# Edits to a minibinder against an XRE family transcriptional regulator

The target is an XRE family transcriptional regulator from Coriobacteriia.

Target sequence: MAIKDVLPRLRRERGLTQEDLAKKLFITRQAVSRWETGETAPGIDMTKLIAVTLDVPVTELLEMPEHYCQSCGMMFTAPDQHGHEADGTEVEDFCRWCYDDGAYTYETTMEDMIEDCAPRMAEAMGWTVDESASLLGAVLPTLKRWKKSR

Starting binder, our first reference: SLEERKKKVIELGKEYADKAVKKKGLDKELAEKELKEFEEYIKTINSDNPILHVMALMKLVIFLRRLIKKQNQ

All structures and binding outcomes here are computational predictions, not laboratory measurements.

## Threonine 44 to tryptophan, leucine 52 to isoleucine

Following these edits, how does the binder compare with the reference?

Result: It is predicted to bind worse. In the reference, binder Thr44 in helix 2 grazes target Thr77, and Leu52 in helix 3 rests on target Pro65. The mutant cannot be placed reliably on the target, and neither edit can be singled out.

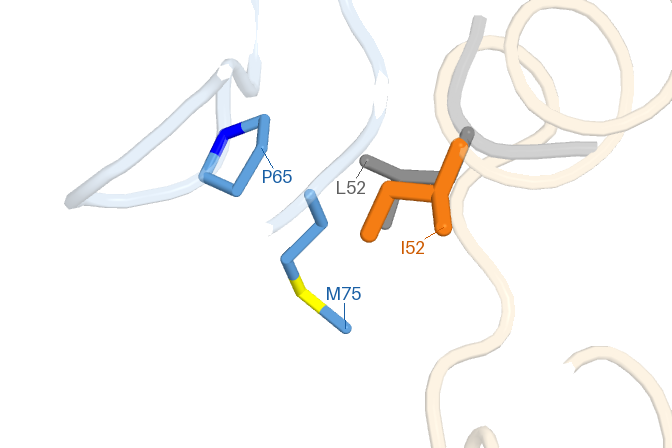
Leucine 52 to isoleucine near target Pro65 and Met75, with the old side chain gray, the new one orange and target residues blue. Throughout, dashed lines are the polar contacts of just the one model drawn; only those that persist from model to model count as bonds in the text.

## Isoleucine 51 to methionine, leucine 52 to lysine

Is this mutant affinity-enhancing, affinity-reducing or neutral?

Result: Affinity-reducing, by prediction. Binder Ile51 sits against target Met64, Leu135 and Val139, next to the contact between Leu52 and target Pro65. A charged lysine may suit this nonpolar surface poorly, but the mutant's position is too uncertain to tell.

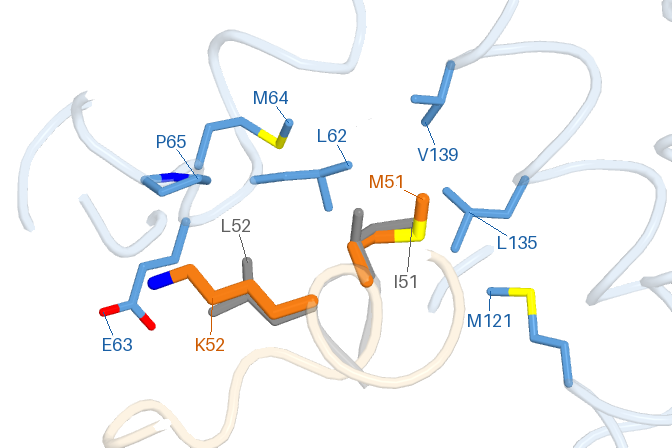
Isoleucine 51 to methionine and leucine 52 to lysine, near target Met64, Pro65, Leu135 and Val139.

## Methionine 55 to aspartate

Suppose we swap in this aspartate. Is that an upgrade?

Result: No, a predicted downgrade. Binder Met55, in helix 3, lies against target Cys72 and Gly73. No dependable arrangement emerges for the mutant; burying a short, charged side chain here is probably costly.

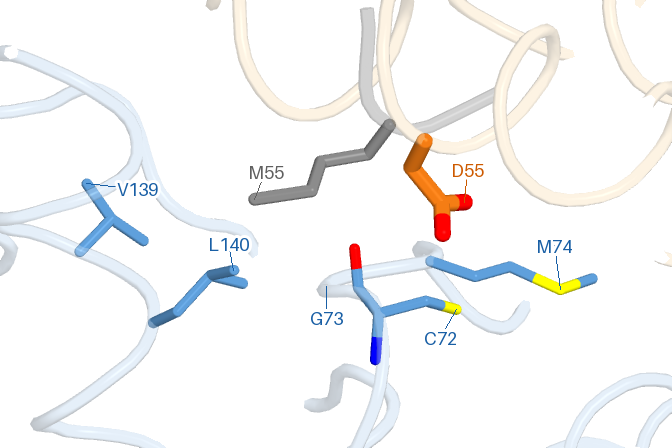
Methionine 55 to aspartate, near target Cys72 and Gly73.

## Lysine 8 to tyrosine, tyrosine 41 to asparagine

Would you say this mutant binds more tightly or more loosely?

Result: More loosely, as modelled. Binder Lys8 in helix 1 forms a salt bridge with target Glu123. Binder Tyr41 covers target Met74 and Met75 and hydrogen-bonds to the latter's backbone. Losing either side chain could matter, and the new contacts cannot be read with confidence.

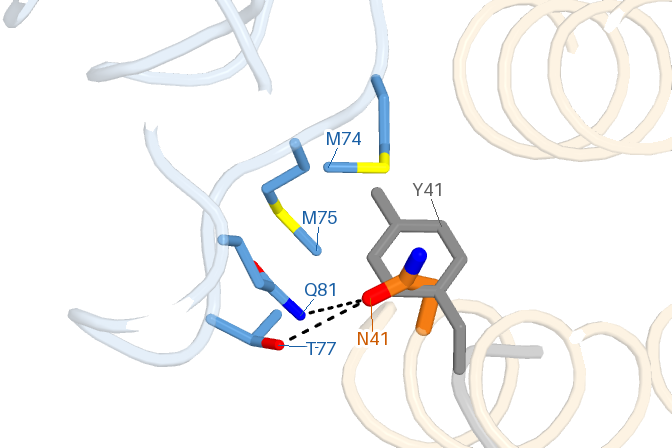
Tyrosine 41 to asparagine, near target Met74 and Met75.

## Methionine 55 to arginine

Does a positive charge here favor or disfavor binding?

Result: It disfavors predicted binding. With methionine gone from target Cys72 and Gly73, the complex is again uncertain. Both charges fare worse, suggesting that this site prefers a nonpolar side chain.

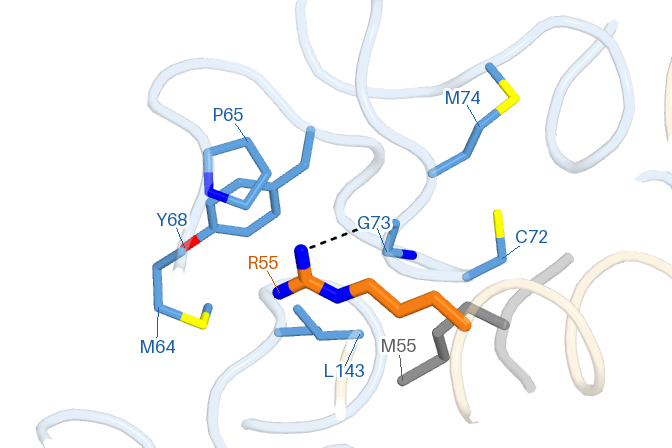
Methionine 55 to arginine, near target Met64, Cys72 and Gly73.

## Tyrosine 16 to glutamate, arginine 65 to lysine

Should this pair go into an affinity-maturation round?

Result: Yes; predicted binding improves greatly. In helix 1, binder Tyr16 only leans on target Arg120, whereas Glu16 forms a salt bridge with it. In helix 3, Arg65 pairs with target Asp116 but sits near the like charge of Arg120; Lys65 avoids that encounter and just brushes Asp116.

Both edits plausibly improve the charge balance around Arg120, though their shares are unknown. This mutant becomes the reference.

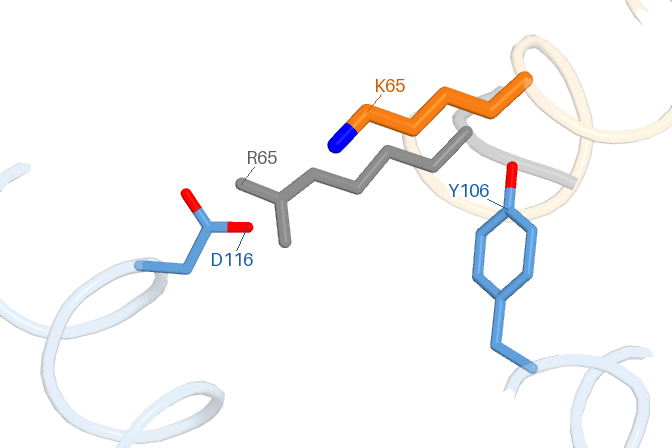
Arginine 65 to lysine, near target Tyr106 and Asp116.

## Lysine 59 to arginine, phenylalanine 63 to serine

After these helix 3 edits, how does binding compare with the reference?

Result: It is predicted to be better. Binder Arg59 keeps lysine's contacts with target Met74 and Trp97 and also reaches Cys72. Ser63 still touches Trp97, which gains a hydrogen bond from binder Glu34. Arginine's broad, flat tip and a smaller neighbor may together fit this surface better. Both edits carry forward.

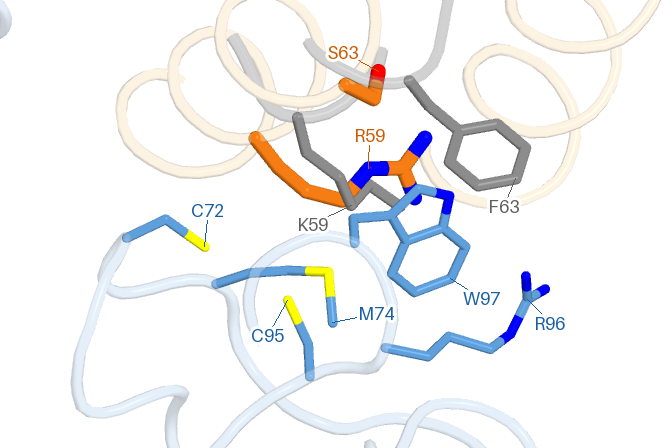
Lysine 59 to arginine and phenylalanine 63 to serine, near target Cys72, Met74 and Trp97.

## Serine 63 to glutamate, arginine 66 to isoleucine

How would you classify this pair: enhancing, reducing or neutral?

Result: It sharply reduces predicted affinity. Binder Glu63 still meets target Trp97, but Ile66 trades arginine's salt bridge with target Asp100 and contact with Thr105 for contact with Tyr106. The links from binder Glu34 and Glu37 to target Trp97 and Arg96 also disappear. The shift toward negative charge may unsettle this polar network.

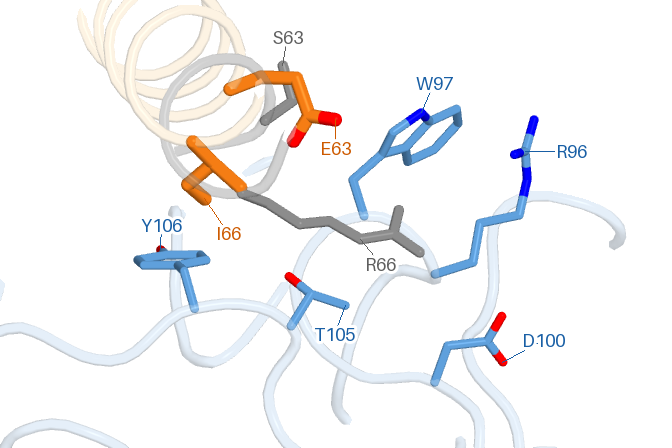
Serine 63 to glutamate and arginine 66 to isoleucine, near target Trp97, Asp100 and Tyr106.

## Isoleucine 51 to phenylalanine

Suppose we put a ring here. Would that be an upgrade?

Result: No, a computed downgrade. Binder Phe51 keeps target Met64 and adds Leu135 and Val139. Yet binder Val54 and Met55 lose target Trp127 and Leu136 respectively, and binder Glu34 loses its hydrogen bond. The ring seems to gain contacts at its neighbors' expense.

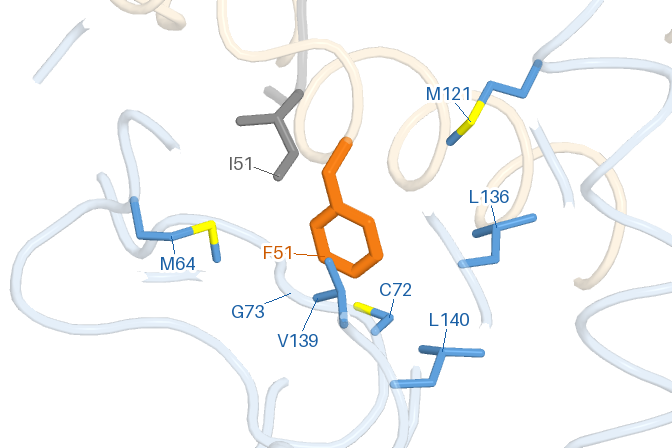
Isoleucine 51 to phenylalanine, near target Met64, Leu136 and Val139.

## Methionine 55 to leucine, lysine 65 to isoleucine

Does this mutant hold the target more tightly or more loosely?

Result: Far more loosely, in the prediction. Binder Met55 reaches target Gly73, Leu136 and Val139, while Leu55 meets Gly73 and Met64. Binder Lys65 forms a salt bridge with target Asp116 in this reference, which Ile65 cannot do. Shorter reach and lost charge may both contribute.

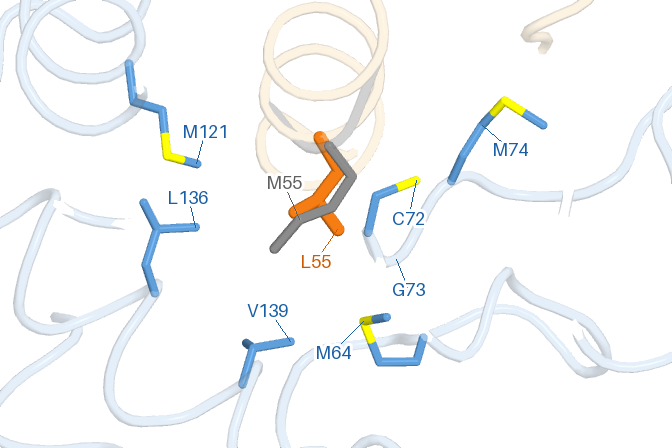
Methionine 55 to leucine, near target Met64, Gly73, Leu136 and Val139.

## Valine 54 to alanine

Does trimming this helix 3 side chain favor or disfavor binding?

Result: It favors predicted binding. Binder Ala54 touches the same target residues as valine: Met121, Met125 and Trp127. Nearby packing shifts, with binder Met58 leaving target Met121 and reaching Leu136. Less bulk may let the helix settle more comfortably. Ala54 joins the reference.

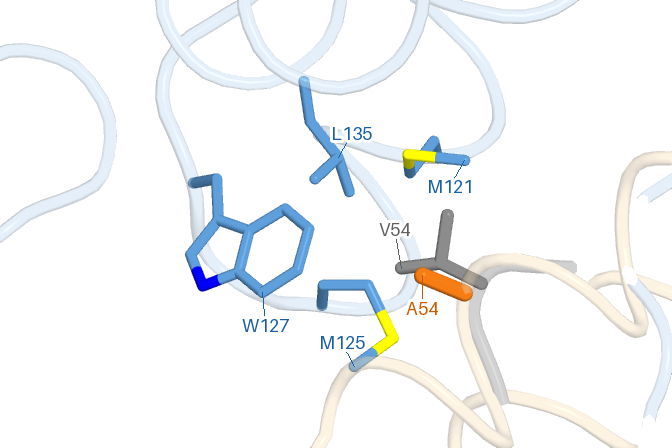
Valine 54 to alanine, near target Met121, Met125 and Trp127.

## Glutamate 16 to tyrosine, alanine 54 to tyrosine, valine 61 to isoleucine

Do these edits belong in an affinity-maturation round?

Result: No; they are predicted to undermine binding. Binder Tyr54 adds target Leu135 and Leu136 and hydrogen-bonds to Ser132, while binder Ile61 adds target Arg120. However, Tyr16 gives up the Arg120 salt bridge, and binder His53 leaves target Met125. Lost charge pairing or crowding may outweigh the new contacts.

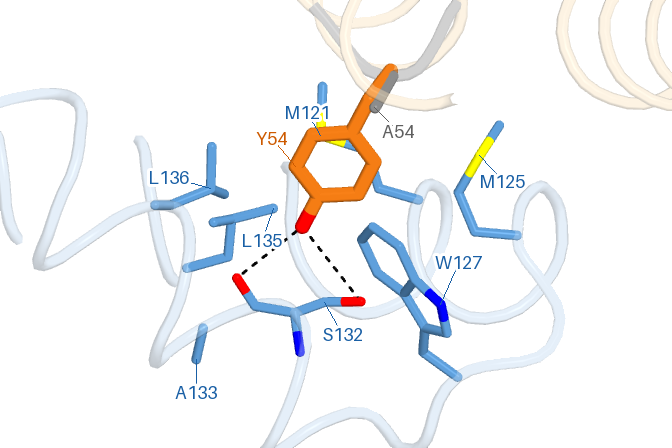
Alanine 54 to tyrosine, near target Met121, Trp127 and Ser132.

## Glutamate 15 to arginine, glutamate 16 to tyrosine, threonine 44 to glycine

With these edits, how does the binder compare with the reference?

Result: It is expected to bind comparably. Binder Arg15 turns a like-charge encounter with target Glu123 into a salt bridge. Meanwhile Tyr16 loses the bridge to target Arg120, and Gly44 loses threonine's hydrogen bond to target Thr77. Gains and losses may cancel, and the reference stays unchanged.

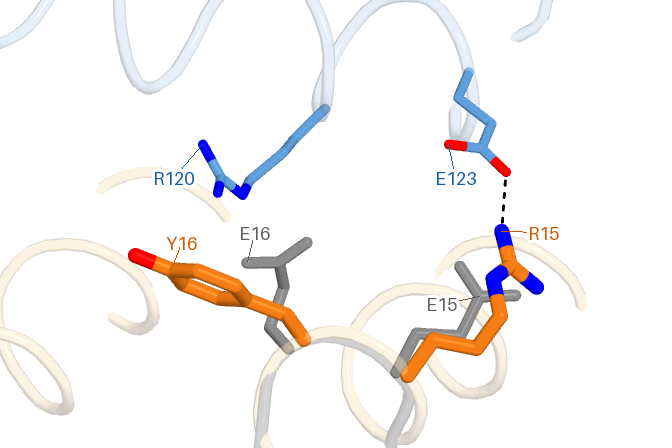
Glutamate 15 to arginine and glutamate 16 to tyrosine, near target Arg120 and Glu123.

## Glutamate 15 to glycine, alanine 54 to glycine, leucine 57 to valine

Are these smaller residues affinity-enhancing, affinity-reducing or neutral?

Result: Affinity-enhancing, as computed. Binder Gly15 removes a negative charge near target Glu123, Gly54 only skims target Met121 and Met125, and Val57 meets target Arg120 in place of Met121. Binder Arg5 now hydrogen-bonds to the backbone of target Ala124 and Met125, and binder Val9 reaches Ala124.

Less repulsion and less bulk may allow a closer fit, though no edit is isolated. All three carry forward.

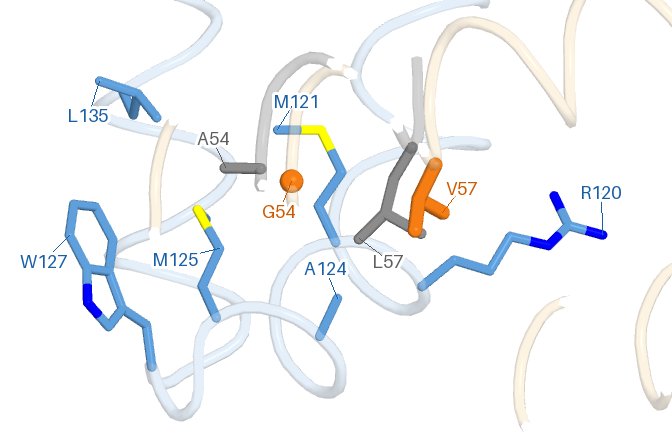
Alanine 54 to glycine and leucine 57 to valine, near target Arg120, Met121 and Met125.

## Isoleucine 45 to serine, arginine 59 to tyrosine, isoleucine 62 to tryptophan

Suppose we make these edits together. Is that an upgrade?

Result: No, a large predicted downgrade. In the binder's loop, Ser45 loses target Met75. In helix 3, Tyr59 loses target Cys72, while Trp62 leaves target Cys98 and spreads over Cys72, Tyr106, Met113 and Cys117. Binder Arg5 loses its hydrogen bonds to the target backbone, hinting that the rings shift how the binder sits.

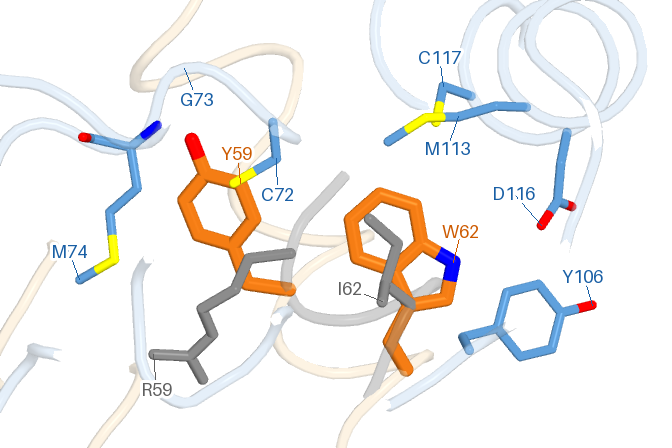
Arginine 59 to tyrosine and isoleucine 62 to tryptophan, near target Cys72, Met74, Tyr106 and Met113.

## Valine 57 to glycine

Would you expect tighter or looser binding from this edit?

Result: Looser, according to the prediction. Binder Val57 rests against target Arg120, whereas glycine makes no lasting contact. Binder Pro50 and Ile51 also lose target Trp127 and Leu135. Some side chain seems useful here, either for packing or to steady the helix.

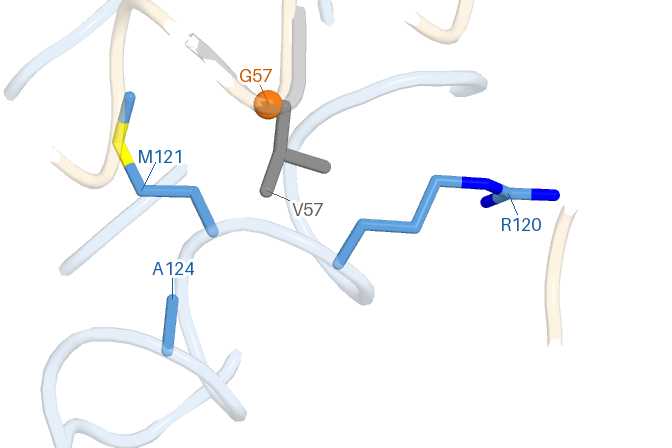
Valine 57 to glycine, near target Arg120, Met121 and Ala124.

## Glutamate 16 to tyrosine, glycine 54 to valine, arginine 59 to phenylalanine

Does this combination favor or disfavor binding?

Result: It strongly disfavors modelled binding. Binder Phe59 keeps arginine's packing partners, but Tyr16 forfeits the salt bridge to target Arg120. Binder Val54 presses on target Met121, Met125, Trp127 and Leu135, while binder Arg5 loses its hydrogen bonds and Val9 leaves target Ala124. Bulk at 54 may hold helix 1 away, compounding the lost bridge.

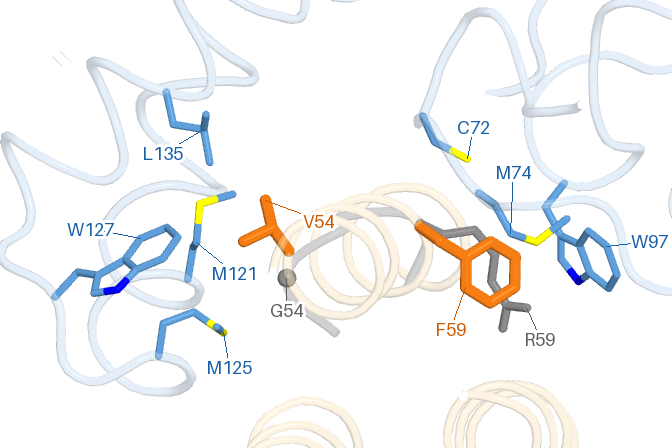
Glycine 54 to valine and arginine 59 to phenylalanine, near target Met74, Trp97, Met121 and Met125.

## Isoleucine 45 to tryptophan, glycine 54 to phenylalanine

Should these aromatic residues go into an affinity-maturation round?

Result: No; predicted binding falls steeply. Binder Trp45 loses target Met75 and finds no steady partner. Binder Phe54 reaches target Met121, Trp127, Ser132 and Leu135, but binder Arg5, Val9 and Glu34 lose their respective links to target Met125, Ala124 and Trp97. Crowding at 54 is again plausible, though the loop edit may share responsibility.

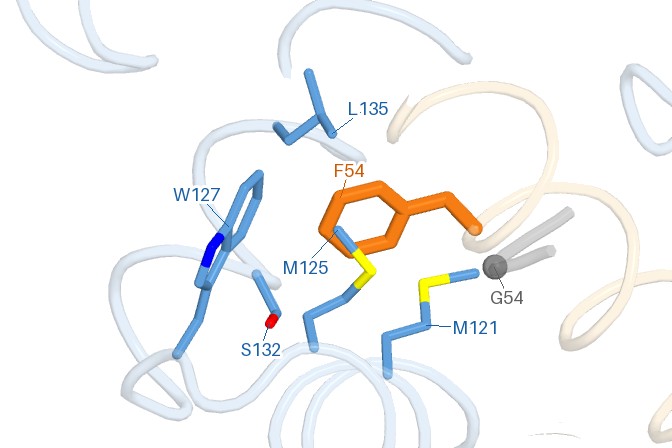
Glycine 54 to phenylalanine, near target Met121, Trp127, Ser132 and Leu135.

## What this target wants from a binder

The best design of the series is predicted to bind far better than the start, with a confidently modelled interface. It differs from the start in having Gly15, Glu16, Gly54, Val57, Arg59, Ser63 and Lys65.

Final sequence: SLEERKKKVIELGKGEADKAVKKKGLDKELAEKELKEFEEYIKTINSDNPILHGMAVMRLVISLKRLIKKQNQ

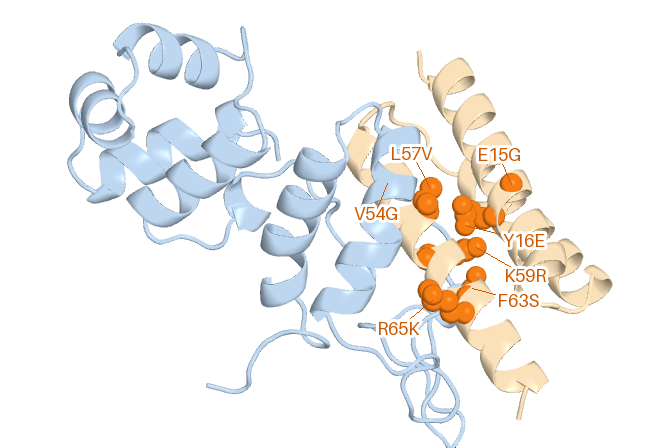
The final complex, with the target pale blue, the binder pale orange and side chains that differ from the start as orange spheres.

The predictions favor a nonpolar face on binder helix 3, built from Ile51, Leu52, Met55, Met58 and Ile62. Position 54 does best small, opposite target Met121 and Met125, while 57 benefits from keeping a side chain such as valine. Binder Tyr41 and Ile45 cover target Met74 and Met75.

Around that face, the predictions favor matched charges: binder Glu16 against target Arg120, Lys65 against target Asp116, and no acid at 15 beside target Glu123. They also favor binder Arg59 and Ser63 at target Trp97, with binder Arg66 retained. These preferences come from combined edits, so each is less certain alone.

The predictions argue against charge at binder position 55, a ring at 51 and bulk at 54. Larger side chains at 51 and 54 touch more of the target, but the mutants carrying them lose contacts elsewhere and are predicted to bind worse.